# A minibinder against a TfoX N-terminal domain protein

A phenylalanine on a loop stood out at this site, with several binder side chains gathered around it. It belonged to the target, a TfoX N-terminal domain-containing protein from Bacteroidota. All structures and binding changes here were computed, and none were measured in the lab.

Target sequence: MSFNEKMADRVREMIAAAESNVEEKRMFSGLCFMVNDKMCVAVRADSIMVRLDPVMFEEIVGKEGVGPMVHHGREMKGYFFVDEEVLKTKKQLAYWLDLALDYNKFAKSSKKKK

Starting 77-residue minibinder: QDLDEFVDFEYDPSMDLEDAFVRMLRAQRPRLRRARAAGRNVYQVVGELVEDNVPQLPIPLADGPESDAAIERVLRE

Folding the sequences together gives this model.
Amino acid sequence: MSFNEKMADRVREMIAAAESNVEEKRMFSGLCFMVNDKMCVAVRADSIMVRLDPVMFEEIVGKEGVGPMVHHGREMKGYFFVDEEVLKTKKQLAYWLDLALDYNKFAKSSKKKK
Amino acid sequence: QDLDEFVDFEYDPSMDLEDAFVRMLRAQRPRLRRARAAGRNVYQVVGELVEDNVPQLPIPLADGPESDAAIERVLRE
């Protein structure tokens, strides 16, 4: 499996409780939750990726099980991974989803095809 | 020749993210090939292009091995 299905069920339930315009899209090795046509959170095999305000980097650096998404030495600004081992309780997961949902209100959206 | 300009690509939200990423790579293929020939890190160039022009797609780049393989496949086509 390319993503943790039990985690995906947990994320789906919490997002659906907060938002109605949600679409799930496959990505290479995970499941992306698009909220209001904007990437919000993705579920991977052992972690989630959350889209947050990029200024959050200084606040979350050093938190256990959390880090910036980095690819070939390039930081993906505003994208952070959170290991599943720090997401065991509903409160732990809700902390990150609430932050991502709050930022999602201001995130850039996809452009529609004319 | 129009070597440094991003070739027009419009993100189609009806597509899954992997297909959209591959379509973007194909649209930029001549630019990516030139970057590699010039000794640049093509994976960083893709990341810059996506971040600057298609902010909806950063997830495929964060997957590492799978996105790297898609880049290599498109460059070989």

Each design was built on the best one so far, called the reference, and compared with it. Mutated residues always belonged to the binder.

## The target's C-terminal tail and loops

Q56D replaced a helix 3 glutamine that rested against target S109 and S110. The variant was predicted to bind better than the starting design and became the reference. D56 formed a salt bridge with target R51, hydrogen-bonded to S110 and the M39 backbone, and touched M34. A negative charge probably suited this basic neighbourhood.

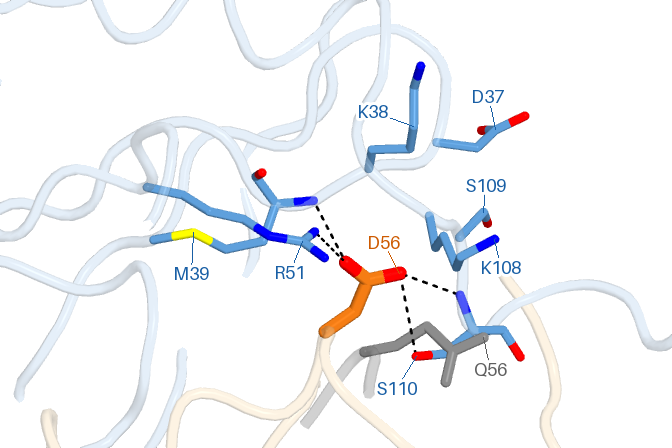
Q56D, with the old side chain gray, the new one orange and target residues, including M39, R51 and S110, blue. In every panel, a dashed line is a polar contact in that particular model; the description keeps to bonds found in a majority of the models.

Q44V changed a helix 2 glutamine that hydrogen-bonded to the backbone of target H72. With valine present, the modelled hold loosened sharply, so Q44 stayed. The binder could not be placed reliably. Valine's side chain cannot hydrogen-bond, which may have cost an anchor.

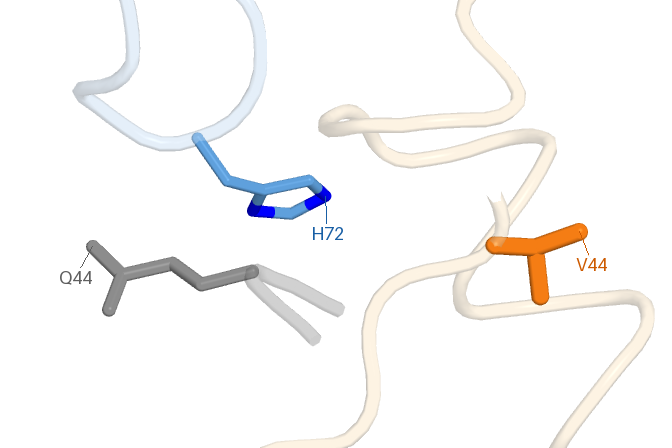
Q44V laid onto the earlier design's pose, beside target H72.

I59V+E66L altered I59 in helix 3, which touched target M27, and E66 in helix 4, which lay against target F28. The binder bearing both was expected to engage far less tightly than the reference and was dropped. Its position was uncertain, leaving no contacts to explain the loss.

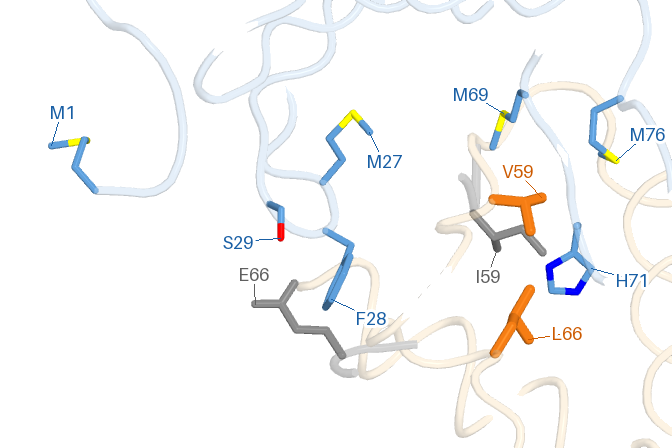
I59V+E66L with target M27, F28 and S29.

D8V+L61M+D68Q changed a loop aspartate paired with target K113, a helix 3 leucine without a steady partner, and a helix 4 aspartate hydrogen-bonded to target H72. Predicted binding was far worse, and none was kept. No dependable complex emerged. Losing either aspartate could have mattered, but the mutations were not separated.

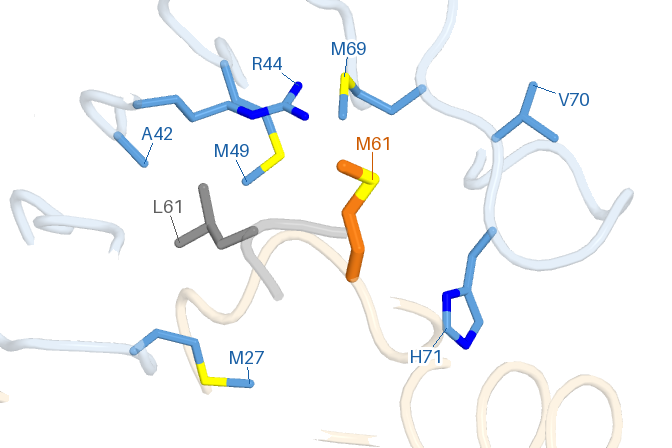
L61M laid onto the earlier design's pose, near target R44, M69 and H71.

## The target's K25 strand and F28 loop

Y11A+E18Y replaced a loop tyrosine touching target K111 and a helix 1 glutamate that lay against target F28 and hydrogen-bonded to its backbone. With this pair, the computed hold loosened, and the reference stood. A11 had no steady contact, Y18 touched F28 without the hydrogen bond, and binder A70 lost F28. Either substitution could have been responsible.

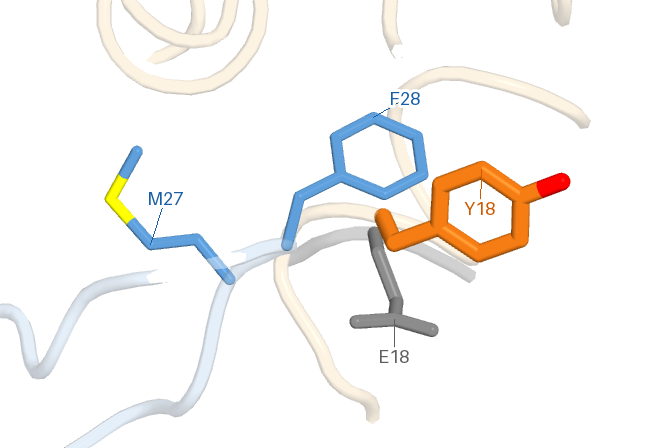
E18Y beside target M27 and F28.

P60M+G64A changed residues in helices 3 and 4, neither in steady contact with the target. The binder bearing them was predicted to engage more tightly, and both joined Q56D in the reference. M60 reached target M27 and F28, A64 still had no steady partner, and binder E18 gained a backbone hydrogen bond to target R26. Methionine may have covered hydrophobic surface, while replacing proline and glycine may have steadied the helices.

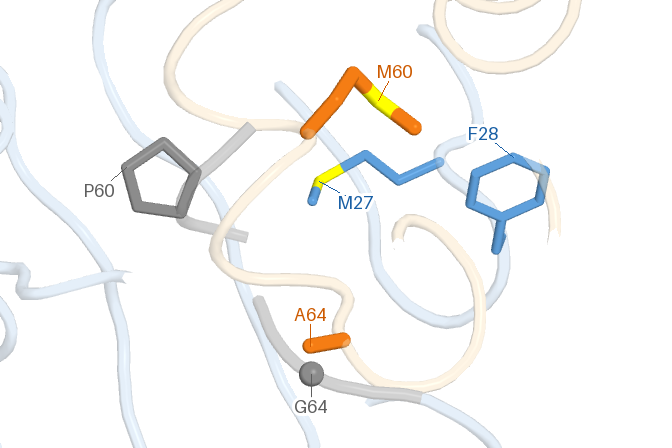
P60M+G64A near target M27 and F28, with the old binder laid onto the new pose.

M15W enlarged a loop residue whose backbone hydrogen-bonded to target K25. The variant was predicted to bind about equally and was not adopted. W15 made the same bond, suggesting that the side chain mattered little here.

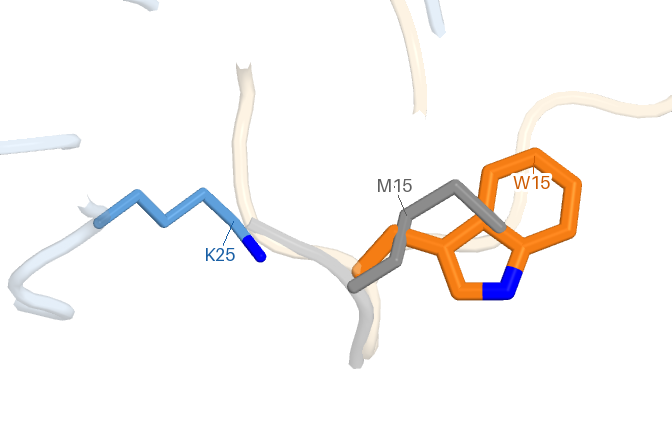
M15W beside target K25.

## Binder helices 2 and 3

E48Y+I59W put aromatics at E48, which touched target R74, and I59, by then nestled among target M27, M39, A42, M49 and Y79. With both present, the modelled hold weakened greatly, and the pair was discarded. Y48 still met R74, and W59 additionally reached target residues including C32, V41 and R51. However, binder D16 and L17 lost hydrogen bonds to the target R26 backbone. The bulky indole may have displaced that neighbouring stretch, though losing E48's charge could also have hurt.

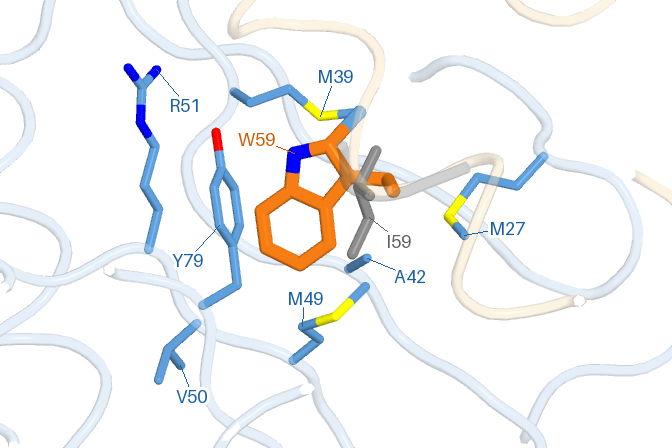
I59W among target M27, M39, M49 and Y79.

Y43S+L57T+D68Q changed Y43, which leaned on target H72, L57, which grazed target S110, and D68, which hydrogen-bonded to target H71 and H72. This binder was expected to engage far less tightly than the reference and was set aside. It had no trustworthy placement. Both designs containing D68Q fared badly, hinting that the histidine contacts mattered, but neither isolated it.

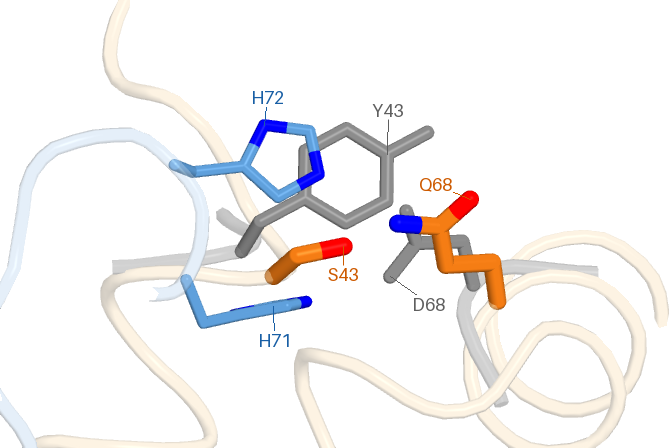
D68Q and Y43S laid onto the earlier design's pose, with target H71 and H72.

G47Y added a ring where a helix 2 glycine only brushed target R74 and M76. The variant bound worse in the prediction, so glycine remained. Y47 pressed against both, but binder E48 lost R74, and binder E51 lost its hydrogen bond to the target K77 backbone. The ring probably obstructed that loop's close approach.

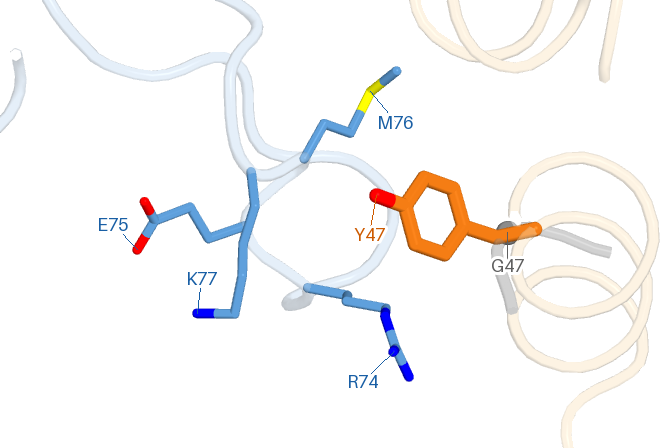
G47Y against target R74, M76 and K77.

E18Q+P55H+M60F changed E18 and M60, both touching target M27 and F28, with E18 also backbone-bonded to R26. P55 lay along target K108 to S110, its backbone bonded to R51 and Y79. With these mutations, the predicted hold slackened, and none was retained. Q18 kept only F28, H55 lost the R51 bond while gaining one to S110, and F60 kept methionine's partners. The lost bonds may explain the decline, without singling out a mutation.

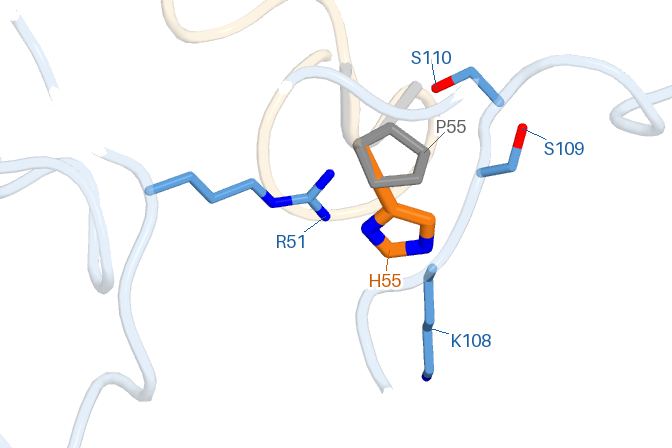
P55H with target R51, K108, S109 and S110.

Q44Y replaced the glutamine bonded to the target H72 backbone with an aromatic. The binder bearing it was computed to engage far less tightly than the reference, which was kept. No reliable arrangement was found. Since valine had also fared badly, glutamine's particular reach and amide were probably important.

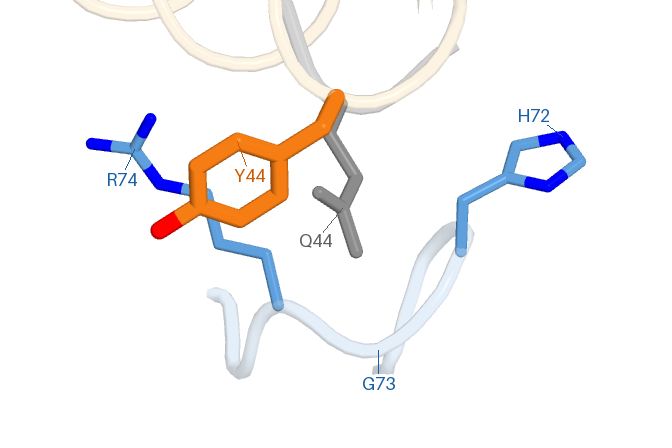
Q44Y near target H72, G73 and R74.

L61I shifted the branch point of a leucine that now touched target H71 and M76. The variant was predicted to bind worse and was not kept. I61 added contact with target M69 and a backbone hydrogen bond to H71, but bonds from binder P55 to target R51 and binder D63 to target S29 disappeared. Branching nearer the backbone may have distorted helix 3.

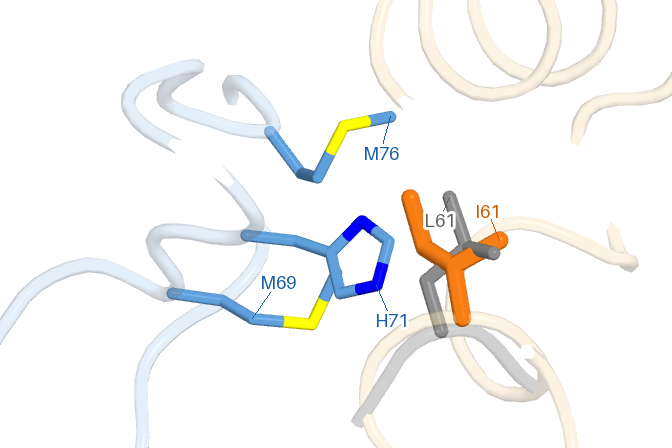
L61I with target M69, H71 and M76.

## Around target C32 and R74

D56Q+P58I+I59A reworked helix 3. D56 had held the target R51 salt bridge and bonds to M39 and S110, P58 touched target M76 and Y79, and I59 occupied the patch around target M27, M39 and M49. With all three present, the modelled hold tightened, making this the reference. Q56 kept M34 and S110 without the salt bridge. I58 took over M39, M49 and Y79 from I59, while A59 met target M27 and C32. Redistributed hydrophobic packing may have outweighed the lost charge pair, although no mutation could be credited alone.

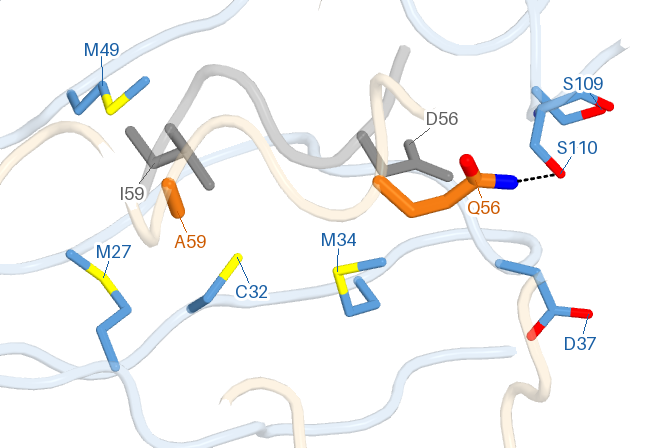
D56Q and I59A with target M27, C32, M34 and S110.

L17E put a charge on a helix 1 leucine lying against target K25 and C32. This binder was expected to engage less tightly than the reference, so leucine stayed. E17 touched K25 without a salt bridge and lost C32, while binder Y11 and Q56 lost target M34. A carboxylate probably suited this nonpolar contact poorly.

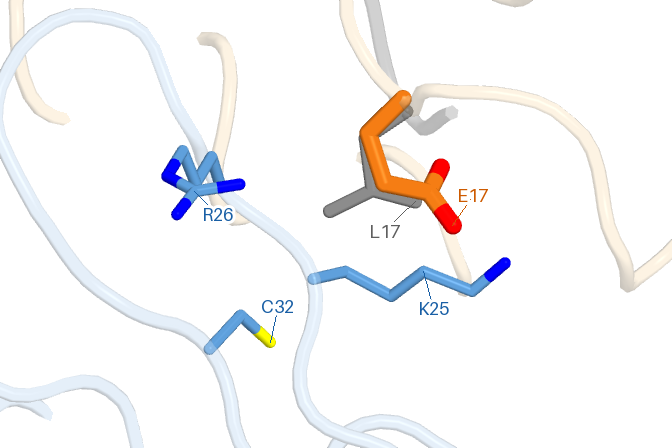
L17E beside target K25, R26 and C32.

G47W replaced the glycine skimming target H71, R74 and M76. The variant was predicted to bind far worse and was rejected. W47 contacted those residues, but binder E51 lost M76 and its bond to the target K77 backbone. As with tyrosine, bulk seemed to disrupt a neighbour's interactions.

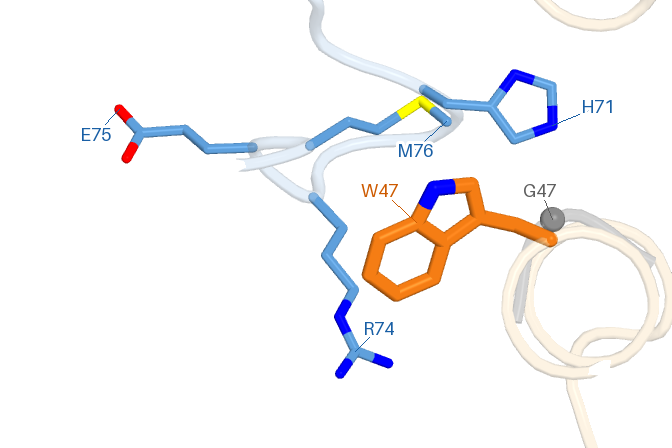
G47W against target H71, R74 and M76.

## The whole interface

The best design came from the D56Q+P58I+I59A step and was predicted to bind far better than the start. Position 56 had returned to glutamine, leaving P58I+I59A+P60M+G64A.

Final sequence: QDLDEFVDFEYDPSMDLEDAFVRMLRAQRPRLRRARAAGRNVYQVVGELVEDNVPQLIAMLADAPESDAAIERVLRE

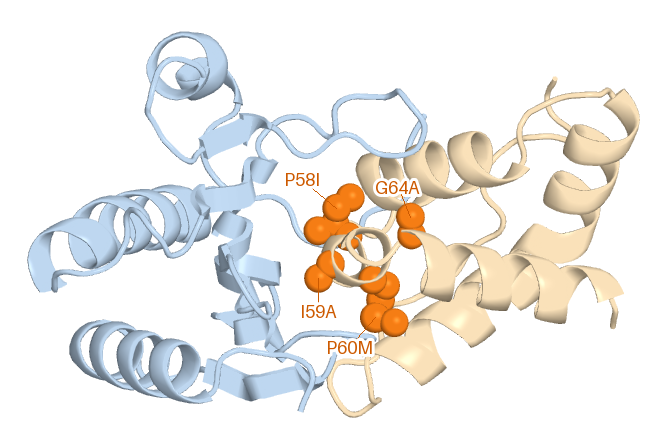
The final complex, with the target pale blue, the binder pale orange and side chains that differ from the start as orange spheres.

The predictions favored a closely fitted hydrophobic helix 3: binder I58 on target M39, M49 and Y79, a small A59 by target M27 and C32, M60 on target F28, and leucine at 61. Position 56 suited a polar partner for target S110, with aspartate preferred in the original helix and glutamine serving in the repacked one.

Around that centre, they favored keeping binder Q44's amide on the target H72 backbone and a nonpolar L17 against target C32. Binder Y43 and D68 also flanked H72, though their support came only from combined mutations. Acidic binder residues E51 and D63 paired with target R74 and R44 but were never varied.

The changes to avoid were aromatics at binder position 47, valine or tyrosine at 44, glutamate at 17, isoleucine at 61 and possibly tryptophan at 59. Extra bulk was disfavored where it came at the cost of neighbouring hydrogen bonds to the target's backbone.